# Shaping a minibinder against YceD

The target is the large ribosomal RNA subunit accumulation protein YceD from Alcaligenaceae.

Target sequence: MFSLTGKEQPVSESLIDALGFARAGSFLQGQARLGQFPRMLEGQLAQPKAQLEGPVNWALQGESTTSGRYFLHVTAQAKPLLECQRCLQPFVCSINVDNRVELVRTPDELDTDDLDDNSVERIVGSKRFSVLGFVEDELILAMPYVPKHEQCPSETPDQADRSARSEEQETRRQSPFSVLEQLKKN

Starting binder: GKEEIEEILDEIKEYLIELIKKNPSLWGLPYFQIVKIISIAAKRGKSEKKIRKGLQQLIEIAKEILEKAKDDEKLKKEDVEEFLKLLEKVLKN

Predicted complex (target, then binder):
């Protein structure tokens, strides 16, 4: 079998030199299985076998500037089964990553101050940088705090009973969402 | 240091797994997501101050659960109280 570009080797569990990868403008892509991301799934609904075998497409693009700054651009898509927090029924949630981080050489170059939310996050570029570990981190960061259907099948008789109980609980209990709102303001 | 924080976060995650197994009604709260975000922040070298602020957020969530829990949810309250003690002990040290 011909290698058309020399870039067809599997990289699913590969370690790379992250700064070298970015400096070279290298590109990697692959398809993992959802079950290869146990940290993302920890504490979530048990995934059916079909979901664990489902695809997670990912891509990693190294970037550099003429001023000697280095970046990784990562994309990934995963479809885990999550519990809707409005109706409490399971649903397939689409998790989409499209993010860019700056690579620095040493921890001293990381942010020492709280920068504004528009700044690109800096991470240390390891010579043994785990590609799937980084993809999993970015998937975790893209997970919604409060997963919900776009449109719940919430108007069934069973759903009406659950909705009444949920509304009563929310009325009597301060919602966890008010804590999340405080996180956003800070 | 960093390794100590990561070990503490792993212990918190293990405790959360068992807590949810005992009390499935806690499933929908963002405990795991917050702990995972804190773990990634620690791995990426974010300051101890930010990590402690994240742990304080977990405490605030646990206190809200206790404050809002119905009287007939005694086992849930006891489990959450134990988790709260663990978090407060971690922040004290």
């Amino acid at each position: 079998m011909f290698s058309l570009t020399g870039k067809e080797q599997p990289v699913s569990e590969s370690l790379i030199d992250a700064l070298g990868f970015a400096r070279a403008g290298s590109f990697l892509q692959g398809q993992a299985r959802l079950g290869q991301f146990p940290r993302m799934l920890e504490g979530q609904l048990a995934q059916p076998k079909a979901q664990l075998e489902g695809p997670v497409n990912w891509a990693l693009q190294g970037e550099s500037t003429t001023s000697g700054r280095y970046f990784l651009h990562v994309t990934a898509q995963a479809k885990p089964l999550l519990e809707c927090q409005r109706c409490l029924q399971p649903f397939v949630c689409s998790i989409n990553v499209d993010n860019r981080v700056e690579l620095v050489r040493t921890p001293d170059e990381l942010d020492t101050d709280d920068l504004d939310d528009n700044s690109v996050e800096r991470i240390v570029g390891s010579k043994r940088f785990s590609v799937l570990g980084f993809v999993e981190d970015e998937l975790i960061l893209a997970m919604p705090y409060v997963p919900k259907h776009e449109q719940c099948p919430s108007e069934t008789p069973d759903q009406a009973d659950r909705s009444a109980r949920s509304e009563e609980q929310e009325t009597r209990r301060q919602s966890p969402f008010s804590v999340l709102e405080q996180l956003k303001k800070n | 240091g960093k390794e100590e924080i990561e070990e503490i976060l792993d212990e918190i995650k293990e405790y959360l797994i068992e807590l949810i197994k005992k009390n499935p009604s806690l499933w929908g709260l963002p405990y795991f997501q917050i702990v995972k975000i804190i773990s990634i922040a620690a791995k990426r070298g974010k300051s101890e101050k930010k990590i402690r602020k994240g742990l304080q957020q977990l405490i605030e969530i646990a206190k809200e659960i206790l404050e809002k829990a119905k009287d007939d949810e005694k086992l849930k309250k006891e489990d959450v109280e134990e988790f709260l003690k663990l978090l407060e002990k971690v922040l004290k040290n």

All structures and binding effects here are computed rather than measured, and they may be mistaken.

## Helix 2 and the loop after it

The first candidate edits the binder with Q33E/R44L. Benchmarked against the baseline, here the starting binder, it ranks far lower for predicted binding. Binder Q33 hydrogen-bonds to the backbone of target I140 and rests against Y145, while binder R44 forms salt bridges with target E121 and E138 and lies along I123. The candidate cannot be placed reliably, so its contacts are unknown. Glutamate cannot donate that hydrogen bond and leucine cannot pair with acids, so either edit could be responsible.

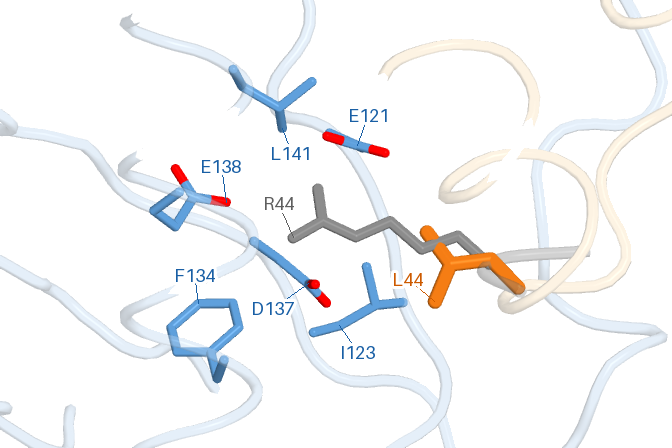
R44L near target E121, I123 and E138, with the old side chain gray, the new one orange and target residues blue. The close-ups each come from a single predicted structure, whose polar contacts are dashed; the text goes by what most predictions agree on, which may be fewer bonds.

Next comes K36I/R44F, and the prediction relative to the baseline is far worse. Again, no dependable binding arrangement emerges. Binder K36 donates hydrogen bonds to the backbone of target R39, M40 and E42, which an isoleucine side chain cannot do. Phenylalanine at binder position 44 has no charge to offer the target's glutamates.

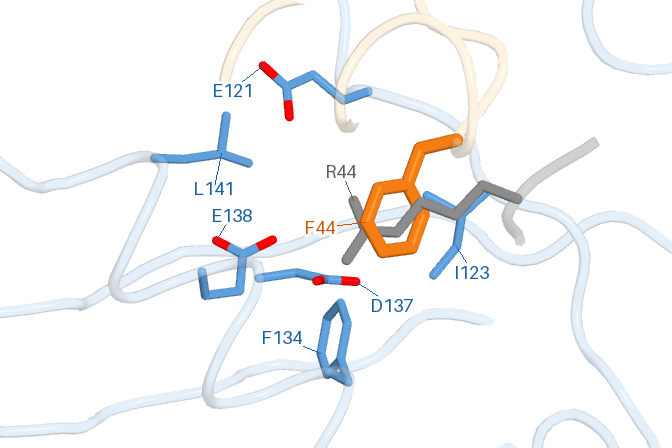
R44F with target E121, I123, F134 and E138.

Under I40R/K50L, predicted affinity falls steeply. Binder I40 nestles against target D137, I140 and L141, whereas binder K50, in helix 3, only grazes target D113. The model finds no convincing placement for this candidate. Burying a long, charged arginine against a largely nonpolar patch is the likelier problem, though the edits are not separated.

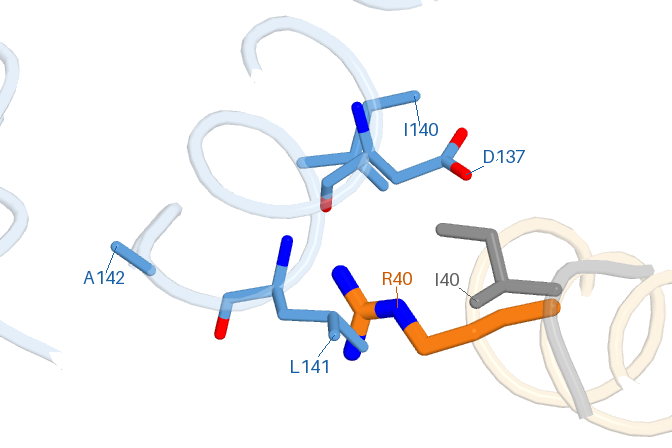
I40R beside target D137, I140 and L141.

The K46N candidate ranks below the baseline for predicted binding. From the loop after helix 2, binder K46 lies against target E121 and forms a salt bridge with it. The shorter, neutral asparagine merely brushes target L110, and the binder shifts. Since this edit stands alone, it suggests that lysine's charge and reach matter here. The starting binder remains the baseline.

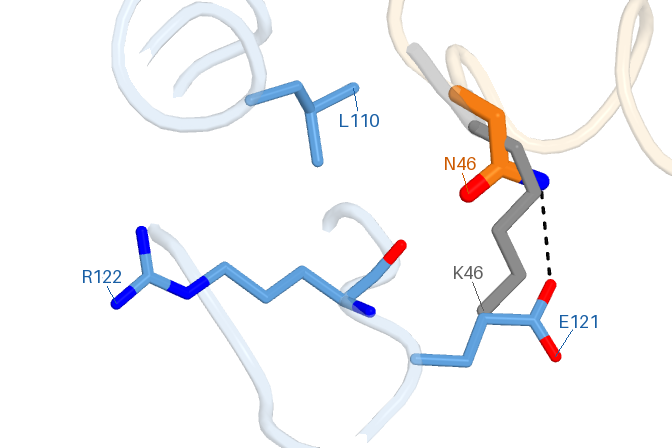
K46N with target L110, E121 and R122.

## The start of helix 2

For L29R/F32L, the computed comparison with the baseline comes out better. Binder L29 only skims target Q85, but arginine forms a salt bridge with target E83, hydrogen-bonds to the G43 backbone and leans on Q44. At binder position 32, phenylalanine covers target E42 and G43, and leucine keeps only G43. The binder shifts, bringing its I34 against target F177. The new polar links plausibly explain the gain, although F32L may contribute. Both edits enter the baseline.

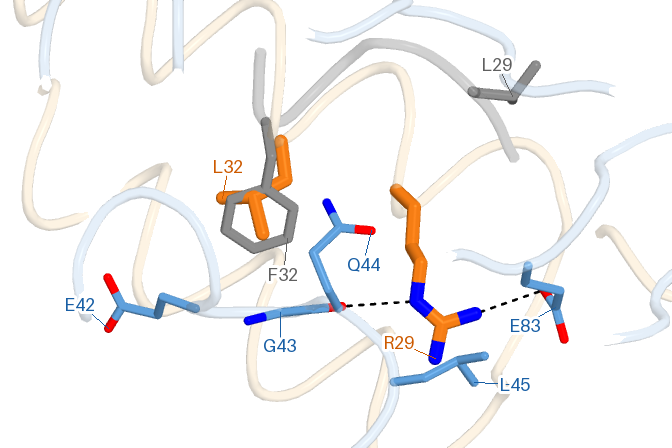
L29R/F32L near target E42, G43, Q44 and E83.

## The middle and end of helix 2

With I40H/K74Y, expected affinity drops sharply. Histidine at binder position 40 still meets target D137 and L141 but loses I140. As the binder shifts, its K36 stops resting on target E42 and I140, and its K43 loses a salt bridge to target D137. Binder position 74 goes from a faint touch on target L88 to no lasting contact. A polar ring probably fits the nonpolar patch less well than isoleucine.

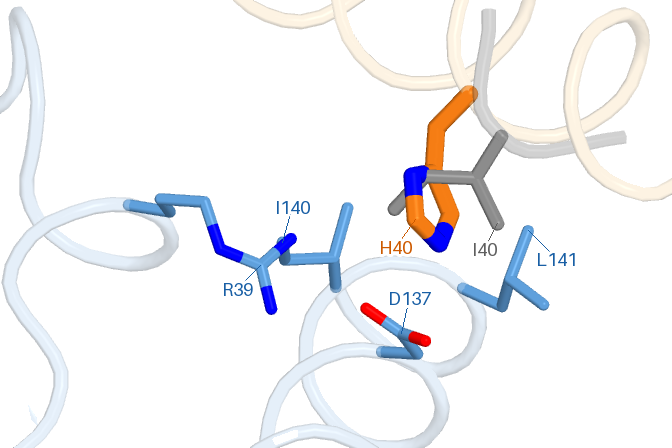
I40H with target R39, D137, I140 and L141.

Set against the baseline, S47K/K50N ranks about equally for predicted binding. Lysine at binder position 47 settles against target D111, which serine only grazes. Binder K50 has no stable partner in this baseline, and asparagine lightly touches target V179 and L183. Binder I38 and A41 also pick up target L180 and L183, respectively. The added contacts bring no clear benefit, and the edits are left behind.

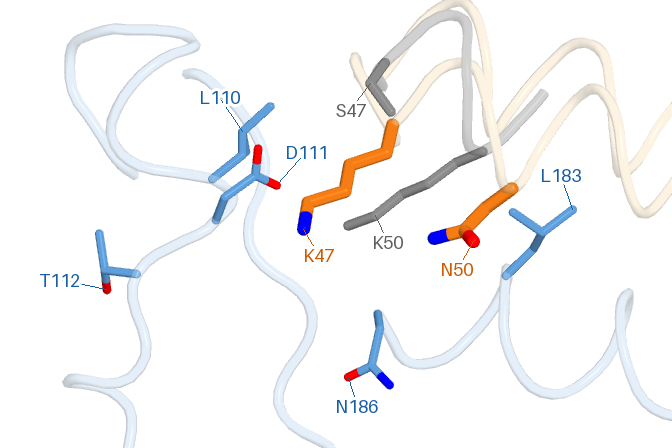
S47K/K50N near target D111 and L183.

The prediction for I17A/R44G is far worse than for the baseline. Binder I17, in helix 1, rests on target E42, and alanine loses that contact. Glycine at binder position 44 gives up both the salt bridges and the contact with target I123, and it may also loosen the helix. The binder adopts a different orientation.

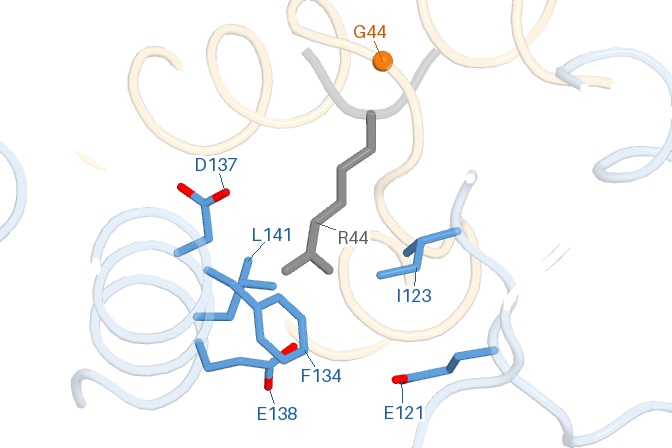
R44G with target E121, I123 and E138.

Under Q33M/R44E, modelled affinity moves far downward. Methionine at binder position 33 touches target L141 but loses glutamine's hydrogen bond. The binder docks differently, leaving its E44 at the fringe of target Y145 and V146. Repulsion from target E121 and E138 is a reasonable explanation for that move.

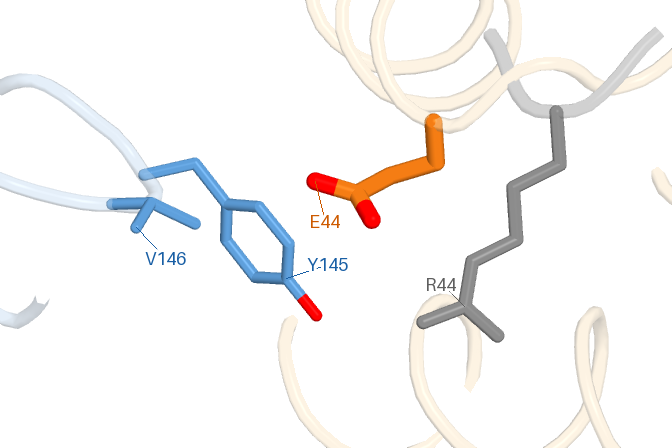
R44E with target Y145 and V146.

## Around target Q85 and Y145

The L26P/P30Q candidate ranks above the baseline for predicted binding. Binder L26 lies against target Q85 and L88, and proline retains only Q85. At binder position 30, light touches on target Q85 and Y145 become light touches on Y145, V146 and F177. These contacts do not explain the gain. Proline generally suits the beginning of a helix better than its interior, so backbone shape may matter. Both edits are carried forward.

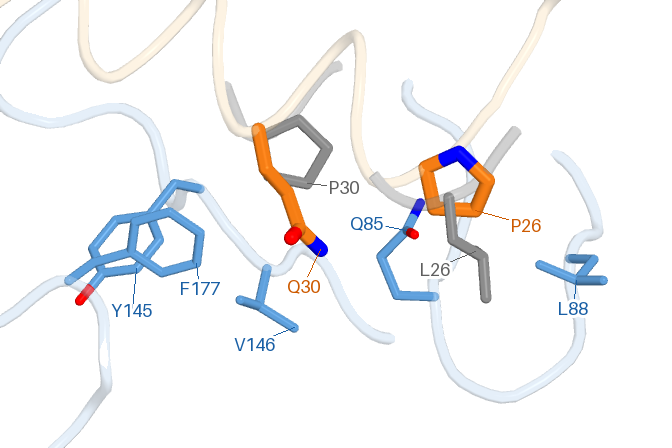
L26P/P30Q near target Q85, L88, Y145 and F177.

For I34R/I40G, the computed result is far worse than the baseline. Binder I34 sits against target F177 and L180, and arginine leaves these hydrophobic partners for Y145. Glycine at binder position 40 loses its hold on target D137, I140 and L141. The binder shifts, and its P26 and K36 also shed contacts. Both edits remove nonpolar surface from the interface, so both may contribute.

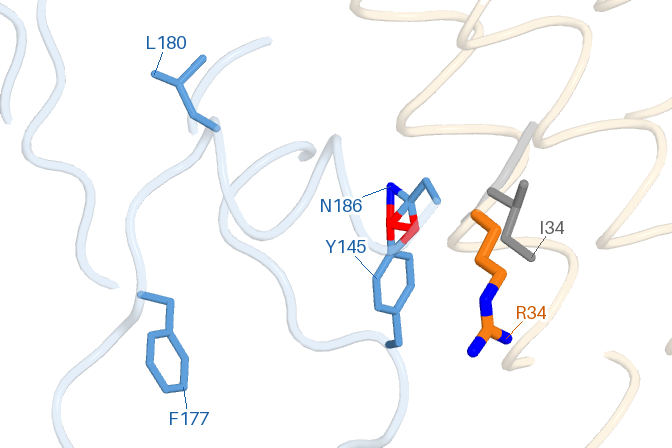
I34R with target Y145, F177 and L180.

With Y31F/I34L, predicted affinity rises. Neither tyrosine nor phenylalanine at binder position 31 makes lasting contact with the target. Leucine at binder position 34 keeps target F177 and L180 and adds Y145. Its different branching may fit this cluster better, but an indirect effect of Y31F cannot be excluded. The pair joins the baseline.

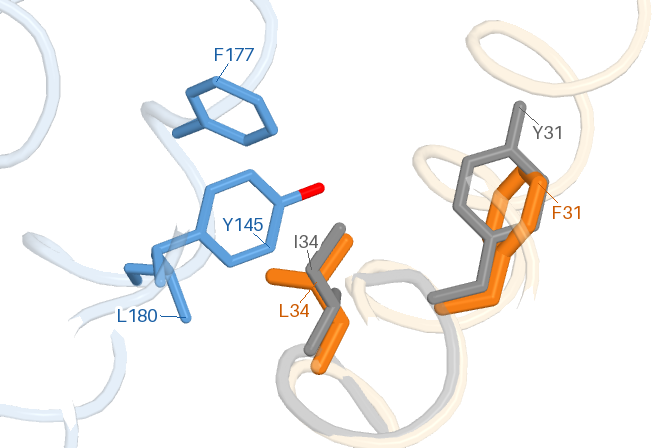
Y31F/I34L with target Y145, F177 and L180.

Benchmarked against this baseline, Q33H/L34F ranks roughly level for predicted binding. Histidine at binder position 33 stays against target Y145 and hydrogen-bonds to the backbone of M143 instead of I140. Phenylalanine at binder position 34 keeps target F177 and L180 but loses Y145. A backbone hydrogen bond and hydrophobic contact both survive, which may explain the tie. The baseline is unchanged.

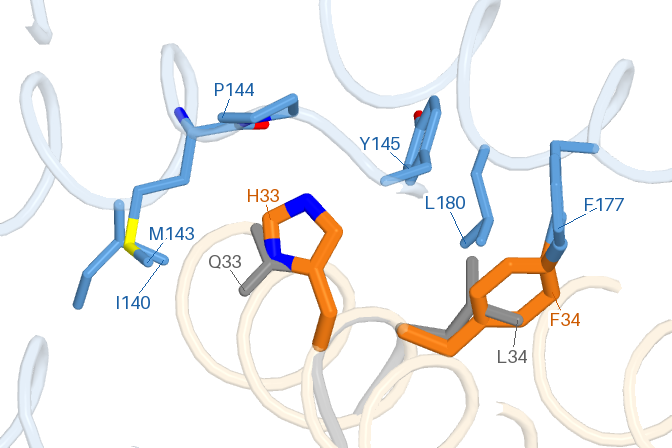
Q33H/L34F near target I140, M143, Y145 and F177.

## The charged contacts of helix 2

R29K/R44K is predicted to bind worse than the baseline. Lysine at binder position 44 preserves the contacts with target E121, E138 and I123. At binder position 29, lysine keeps the salt bridge to target E83 but loses the hydrogen bond to G43, and binder P26 slips off target Q85. This points toward position 29, where arginine's branched tip can serve both partners, though neither edit is tested alone.

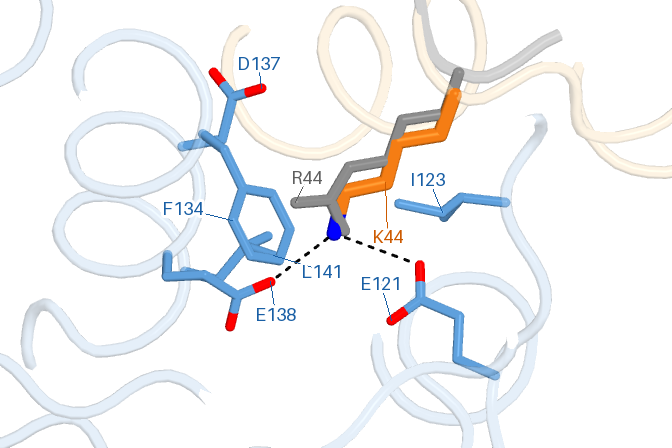
R44K with target E121, I123 and E138.

## Helix 4

Under the binder edit F83L, expected affinity moves upward. Neither side chain has a stable contact with the target. Elsewhere, binder K46 settles against target E121, and binder K50 gains a hydrogen bond to the backbone of target K185. The effect is presumably indirect, perhaps through the way the binder's helices fit together. The edit is kept.

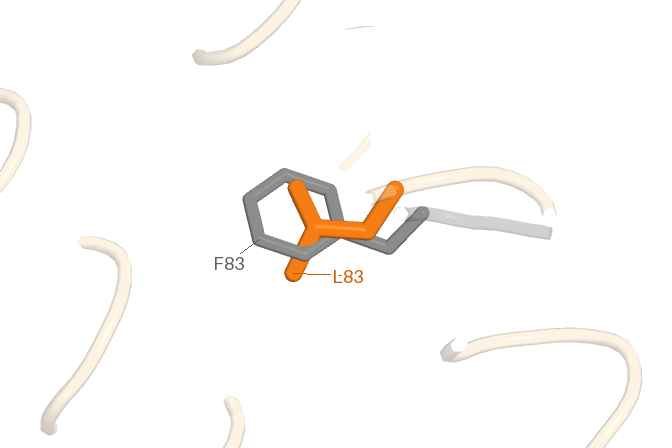
F83L, with no target residue close enough to be drawn.

## The whole interface

The best design carries L26P/L29R/P30Q/Y31F/F32L/I34L/F83L. It ranks far above the start for predicted binding, and its interface is modelled with confidence.

Final binder: GKEEIEEILDEIKEYLIELIKKNPSPWGRQFLQLVKIISIAAKRGKSEKKIRKGLQQLIEIAKEILEKAKDDEKLKKEDVEELLKLLEKVLKN

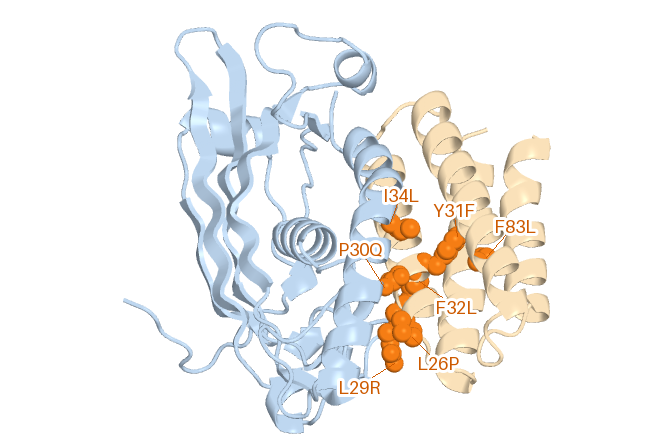
The final complex, with the target pale blue, the binder pale orange and side chains that differ from the start as orange spheres.

The predictions favor a binder whose helix 2 combines a nonpolar center with polar anchors. The center uses binder I40 against target I140 and L141, I37 against L141, and a hydrophobic residue such as leucine at position 34 near target Y145.

Around it, the favored designs place positive side chains by the target's acids: binder R29 at E83, K43 at D137, R44 at E121 and E138, and K46 at E121. Binder positions 29, 33 and 36 also donate hydrogen bonds to the target backbone.

The predictions disfavor asparagine at binder position 46. They also argue against neutral or acidic residues at 44, glycine or polar residues at 40, and arginine at 34, although each of those edits is seen only alongside another.